Review of a minibinder against ferrous iron transport protein A

The target is ferrous iron transport protein A from Planctomycetota, or possibly one domain of it.

Target sequence: MRFLRKVARMSSAISQTLPLELLATGEQGTVIEVDGDPNLVIRLEEIGLHSGVVVRMIQPGSPCILEINHQRYSFRFDESTQVFVDLTP

The starting design is a 66-residue minibinder with three helices: SKRKQAFKKFLLKKLKESMEEAEKRGNEQQAREAAKAYDFLDELEKEEFDKDYEEFYRERRENMLN

Backbone model:
Amino acid sequence: MRFLRKVARMSSAISQTLPLELLATGEQGTVIEVDGDPNLVIRLEEIGLHSGVVVRMIQPGSPCILEINHQRYSFRFDESTQVFVDLTP
Amino acid sequence: SKRKQAFKKFLLKKLKESMEEAEKRGNEQQAREAAKAYDFLDELEKEEFDKDYEEFYRERRENMLN
């Protein structure tokens, strides 16, 4: 915790950046990058999860429940699949 | 561990991009801040970063499990 908090305070470029699974219930983030297994990435893109989209965390966990464009989706990300977001003010 | 290291790599990438953009625009302060953050993060041992990441995750999960 101390290292990540310190780095975030050192540069505004990363001060609001989180992996999607770290969003708390009700928090929103703008997707910056989707990386990982091509098959899962394609499925995420099919539901509208791609860079530039706002996503809200409904229920954290594995699987998590996300809200995208007023629709809710249940997703379990594998070890190699990551979604990085910037928190929405 | 793959997820934690992927996040570290992503943060390093964003800091490098910020540093390069700041240099291009002549913003010395922003370039210095990004460079300092980059060096600090890049020099962390894998175990140190992973441990800090796990503490951060635990804190957020505890708030949700209450």

The site on the target includes an N-terminal helix bearing Phe3, Leu4, Val7 and Met10, and a largely nonpolar surface around Leu18, Pro19, Leu22 and Phe84. It also contains the acidic residues Glu21, Glu27, Glu33 and Asp86. All structures and effects described here are computed predictions, unconfirmed by experiment.

Each variant is made from the template, meaning the best design at that point. Substitutions always refer to the binder.

Variant 1. K14F, F40A and D52W are made together. Binder Lys14 forms a salt bridge with target Asp86 and hydrogen bonds to Thr17 and the Ala13 backbone. Binder Phe40 lies against target Phe3, Lys6, Val7 and Met10, while binder Asp52 hydrogen bonds to the backbone of target Phe3 and Leu4. The way I read the prediction, the set is a loss for binding, and it is dropped. Phe14 meets only target Ala13, Ala40 grazes target Val7, and Trp52 rests on target Leu4 and Ile14 without the backbone bonds. Polar anchoring and nonpolar burial both shrink, so any of the three could be responsible.

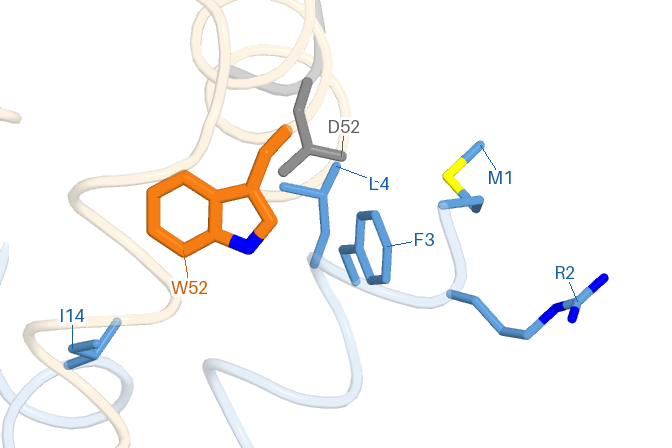
D52W is shown with target Met1, Arg2, Phe3, Leu4 and Ile14, with the old side chain in gray, the new one in orange and target residues in blue. In every panel, a dashed line is a polar contact in that particular model; the description keeps to bonds found in a majority of the models.

Variant 2. E48D shortens an acidic side chain in binder helix 3 that only brushes target Phe3. For this variant, we'd expect binding on par with the template's, so the template stays. Asp48 makes the same marginal contact, and with the charge preserved, there is probably little for the target to distinguish.

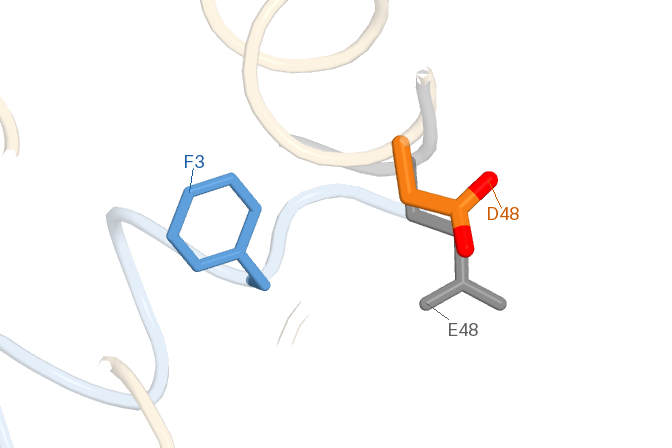
E48D is shown beside target Phe3.

Variant 3. F7L replaces a ring in binder helix 1 that sits among target Thr17, Leu18, Pro19 and Phe84. What F7L produces, in the prediction, is much weaker binding, and it is discarded. The binder can no longer be placed reliably, so its new contacts are unknown. Leucine is also hydrophobic, which suggests that this patch needs the reach or flat face of an aromatic ring.

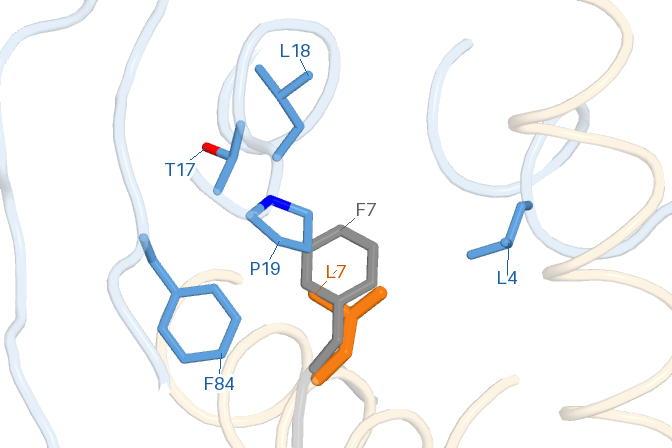
F7L is shown with target Leu4, Thr17, Leu18, Pro19 and Phe84.

Variant 4. A34N puts an amide in binder helix 2, where alanine scarcely reaches target Ser11. The predicted effect is affinity-neutral, and the template keeps alanine. Asn34 does hydrogen bond to target Ser11, but such a bond may do little more than replace those both partners would make with water.

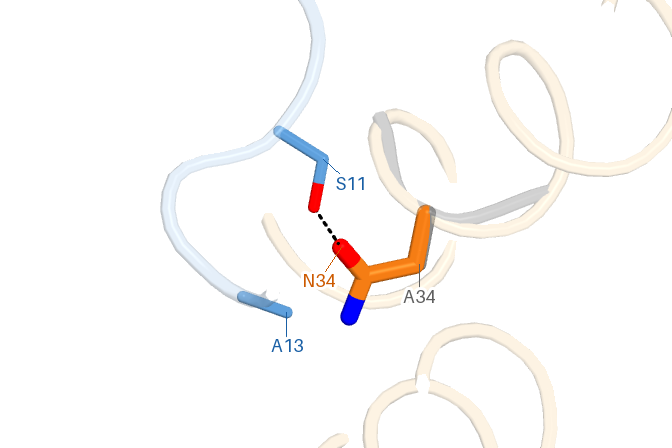
A34N is shown near target Ser11 and Ala13.

Variant 5. K4A, S18A and F56L are combined. In binder helix 1, Lys4 has no lasting target contact and Ser18 grazes target Ala13; in helix 3, Phe56 rests on target Leu4, Leu18 and Leu22. The computed binding call is a gain, and this variant becomes the template. The alanines add no contacts, while Leu56 keeps the ring's partners and also reaches target Met1. Binder Glu55 and Arg3 gain hydrogen bonds to the backbones of target Met1 and Glu79 respectively, although some packing elsewhere is lost. Leucine may fit more easily, and alanine may stabilize helix 1, but these contributions cannot be separated.

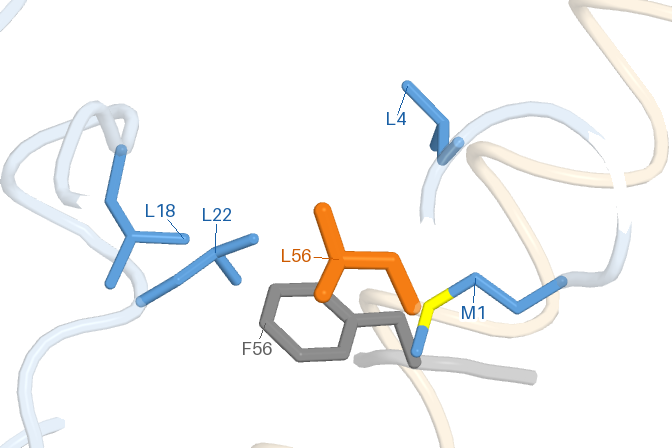
F56L is shown among target Met1, Leu4, Leu18 and Leu22.

Variant 6. F7W enlarges the binder ring lying against target Thr17, Leu18, Pro19 and Phe84. Our model estimates that binding is essentially unchanged, so Phe7 stays. Trp7 extends to target Leu4 and Leu22 and hydrogen bonds to the Thr17 backbone, while binder Arg3 and Asp52 each give up a bond to the target backbone. Taken with F7L, this suggests that an aromatic ring matters here and that extra size brings no net benefit.

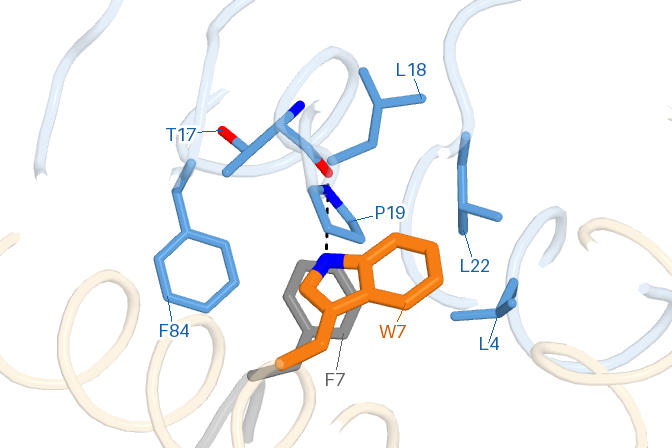
F7W is shown with target Leu4, Thr17, Leu18, Pro19, Leu22 and Phe84.

Variant 7. F40W, L44K and E55W all face the target's N-terminal region. Binder Phe40 covers target Phe3, Lys6, Val7 and Met10, binder loop residue Leu44 touches target Phe3, and binder Glu55 bonds to the backbone of target Met1. As I see it, the set is a large predicted loss for binding, and it is rejected. No dependable binding arrangement emerges. Crowding by the tryptophans or a charge beside target Phe3 could be the cause, but there are no contacts to check this against.

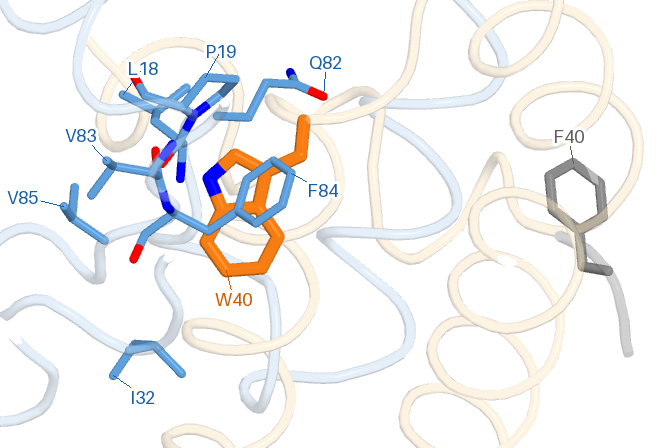
F40W is shown with the variant overlaid on the earlier design's pose, alongside target Leu18, Pro19, Ile32, Gln82, Val83, Phe84 and Val85.

Variant 8. E59M replaces a glutamate in binder helix 3 that forms a salt bridge with target Arg5. We'd expect this variant to bind about as well as the template, which is retained. Met59 lies against target Met1 instead. Either the salt bridge is worth little, or the new nonpolar contact makes up for it.

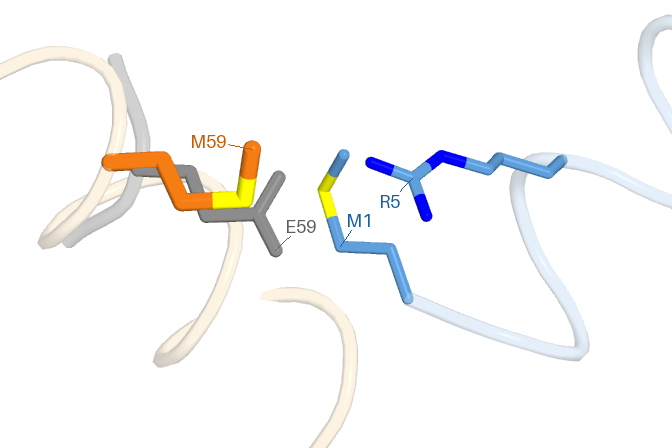
E59M is shown with target Met1 and Arg5.

Variant 9. L15A, L44N and E59D alter binder residues that respectively touch target Ile14, touch target Phe3 and pair with target Arg5. What they produce is weaker predicted binding, and none is kept. Ala15 hardly reaches target Ile14, Asn44 still meets target Phe3, and Asp59 trades the salt bridge for contact with target Met1. Since E59M loses that bridge without evident cost, removing the leucines is the likelier cause, though neither is tested alone.

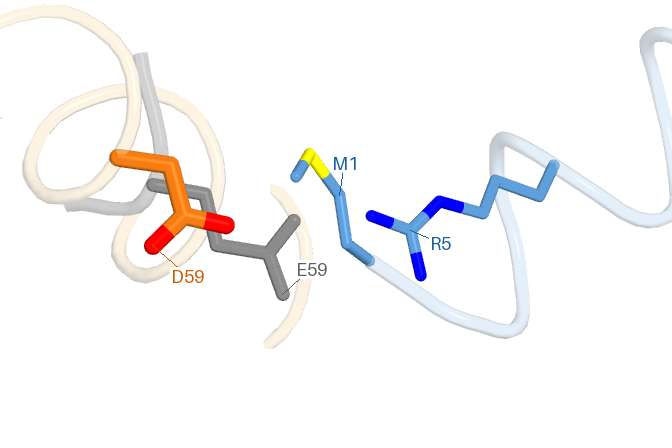
E59D is shown with target Met1 and Arg5.

Variant 10. R3K changes a residue in binder helix 1 that pairs with target Glu21 and hydrogen bonds to the backbone of target Asp78, Glu79 and Thr81. The predicted effect is affinity-enhancing, and the variant becomes the template. Lys3 keeps the salt bridge and the bonds to target Asp78 and Thr81, and now lies along Glu79 and Ser80. Binder Tyr53 also gains a hydrogen bond to target Gln82. The slimmer lysine probably fits this target loop better while supplying the same charge.

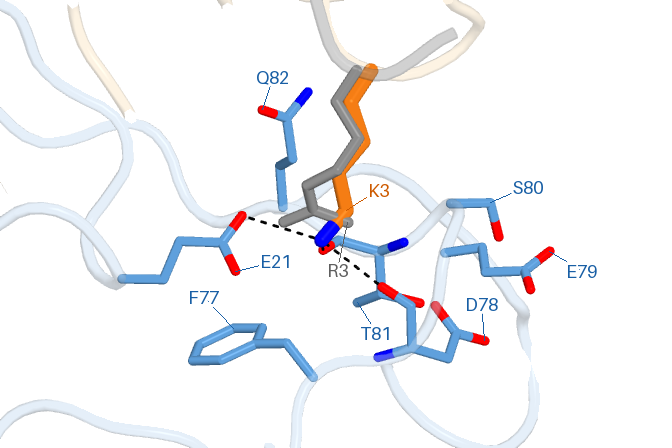
R3K is shown with target Glu21 and the stretch from Phe77 to Gln82.

Variant 11. A34M, F40I and E55D come together. In this template, binder Ala34 and Glu55 only skim target Ser11 and Arg2 respectively, while binder Phe40 covers the target's N-terminal helix. The computed binding call is no appreciable change, and the template stands. Met34 remains marginal, Asp55 bonds to the backbone of target Met1, and Ile40 keeps target Lys6, Val7 and Met10 but loses Phe3. Binder Lys36, Ala37 and Leu41 gain contacts on that helix, which may compensate for the missing ring.

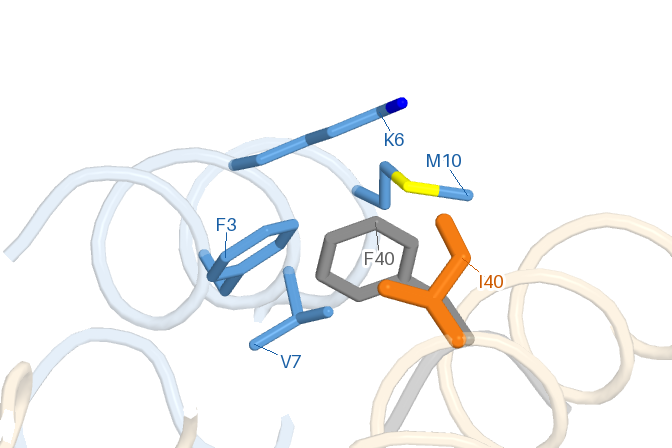
F40I is shown with target Phe3, Lys6, Val7 and Met10.

Variant 12. R60M replaces an arginine in binder helix 3 that leans on target Leu22, hydrogen bonds to its backbone and forms a salt bridge with target Glu27. Our model estimates that this greatly diminishes binding, so Arg60 stays. The variant's position on the target is too uncertain to assign contacts. Methionine offers a long nonpolar chain but neither a charge nor a side-chain hydrogen bond donor, so arginine's polar interactions are probably what matter.

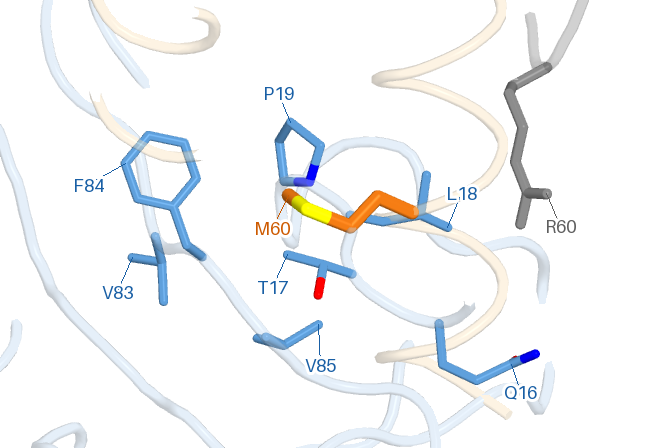
R60M is shown with the variant overlaid on the earlier design's pose, alongside target Gln16 to Pro19 and Val83 to Val85.

Variant 13. K13R exchanges basic residues in binder helix 1, where lysine pairs with target Glu33. The way I read the prediction, it is a non-event for binding, and it is not carried forward. Arg13 makes the same salt bridge, while binder Leu56 loses touch with target Leu4. Either positive side chain seems adequate here.

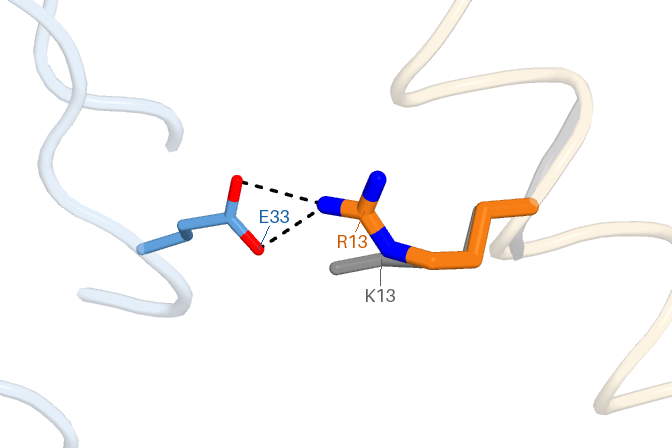
K13R is shown beside target Glu33.

Variant 14. F10Y, K14D and A18R all lie in binder helix 1. Phe10 sits against target Thr17, Ile32, Glu33 and Phe84, Lys14 engages target Ala13, Ile14, Thr17 and Asp86, and Ala18 brushes target Ala13. We'd expect binding far weaker than the template's, and the set is dropped. Tyr10 retains only target Ile32, while Asp14 and Arg18 hydrogen bond to target Ser11 and Ser12 respectively. Reversing the charge near target Asp86 may displace the helix, and the tyrosine hydroxyl may be hard to bury, but neither effect is isolated.

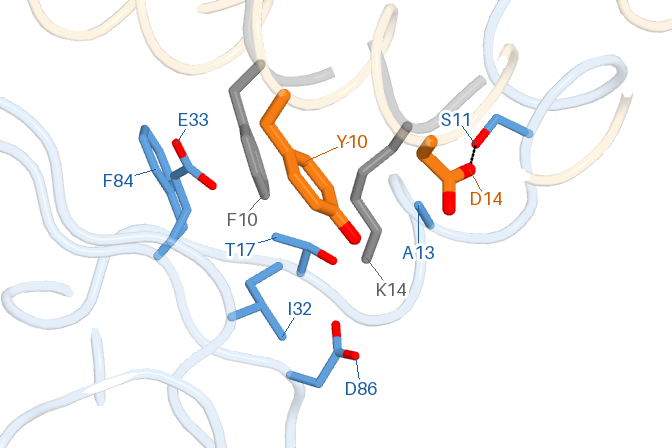
F10Y and K14D are shown with target Ser11, Ala13, Thr17, Ile32, Glu33, Phe84 and Asp86.

Variant 15. F49Y adds a hydroxyl to a ring in binder helix 3 that touches target Leu4. What it produces in the model is essentially unaltered binding, so Phe49 remains. Tyr49 keeps the same contact, and its hydroxyl apparently neither finds a partner nor gets in the way.

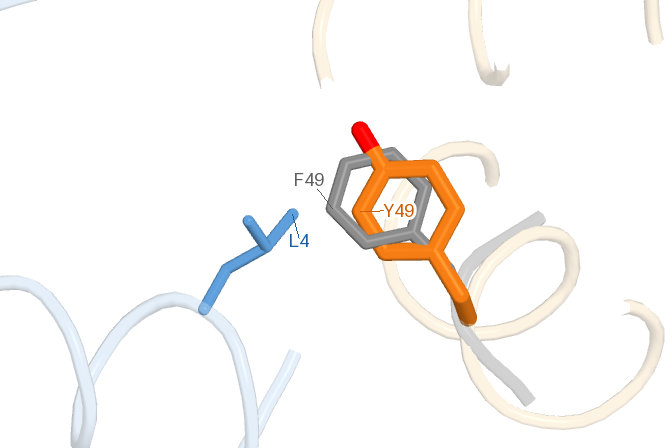
F49Y is shown beside target Leu4.

Variant 16. Y57V puts a small branched side chain in binder helix 3, where tyrosine rests on target Leu22. The predicted effect is affinity-enhancing, and this becomes the template. Val57 still contacts target Leu22, and binder Met64 now reaches it too, while binder Lys3 loses a backbone hydrogen bond to target Gln82. Removing bulk may let the end of helix 3 settle more closely, though the contacts explain the gain only in part.

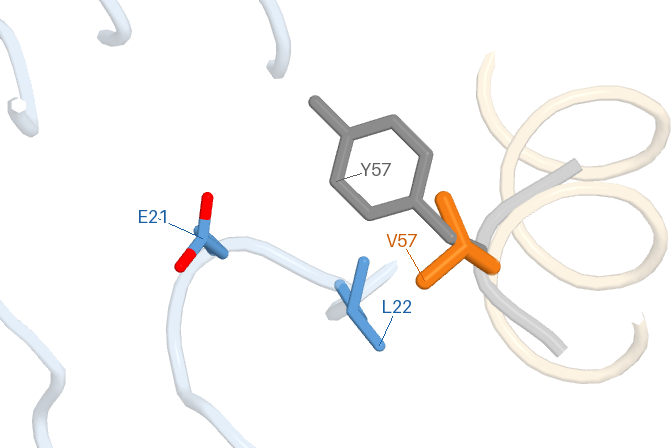
Y57V is shown with target Glu21 and Leu22.

Variant 17. L56A trims the binder side chain lying among target Met1, Leu4, Leu18 and Leu22. The computed binding call is a large loss, and Leu56 is kept. Ala56 reaches only target Met1, and binder Asp52 and Met64 lose their packing against target Leu4 and Leu22 respectively. A methyl group probably leaves a gap among the target leucines that either leucine or phenylalanine can fill.

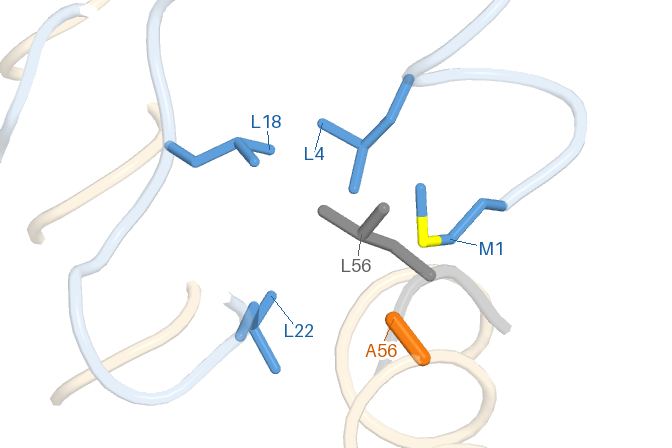
L56A is shown with target Met1, Leu4, Leu18 and Leu22.

The best design overall is variant 16, which carries R3K, K4A, S18A, F56L and Y57V. It is predicted to bind far better than the starting design, and its interface is modelled with confidence.

Final sequence: SKKAQAFKKFLLKKLKEAMEEAEKRGNEQQAREAAKAYDFLDELEKEEFDKDYEELVRERRENMLN

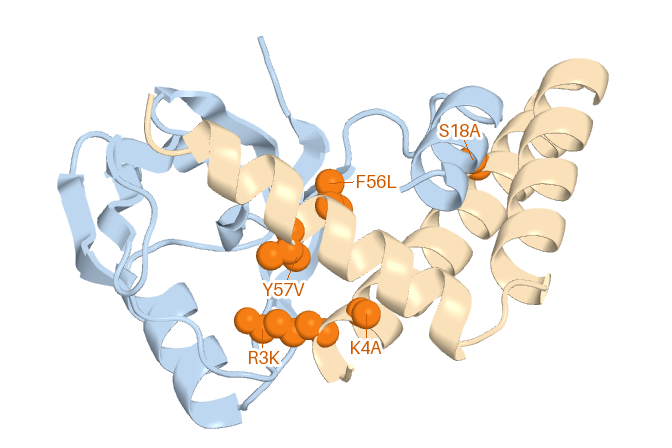
The final complex is shown with the target in pale blue, the binder in pale orange and the side chains that differ from the start as orange spheres.

The predictions favor a binder that covers the target's nonpolar surface around Leu18 with suitably sized side chains. Binder position 7 calls for an aromatic ring, either phenylalanine or tryptophan. Position 56 needs hydrophobic bulk, which leucine supplies, while position 57 does better with valine than with tyrosine. Around this core, the predictions favor positive residues that meet both a target carboxylate and the target backbone: arginine at 60 for target Glu27, and lysine over arginine at 3 for target Glu21.

Binder Phe10, Lys14, Leu15, Phe40, Leu44 and Asp52 also look worth preserving, although the evidence comes only from combined substitutions, and isoleucine is tolerated at 40 in one combination. Binder positions 13, 34, 48, 49 and 59 accept the single substitutions tried without predicted benefit, even when a hydrogen bond is added. The clearest things to avoid are removing the ring at 7, cutting 56 down to alanine and losing arginine's charged end at 60. An acidic residue facing target Asp86 also looks risky, as does adding bulk and charge together against the target's N-terminal region.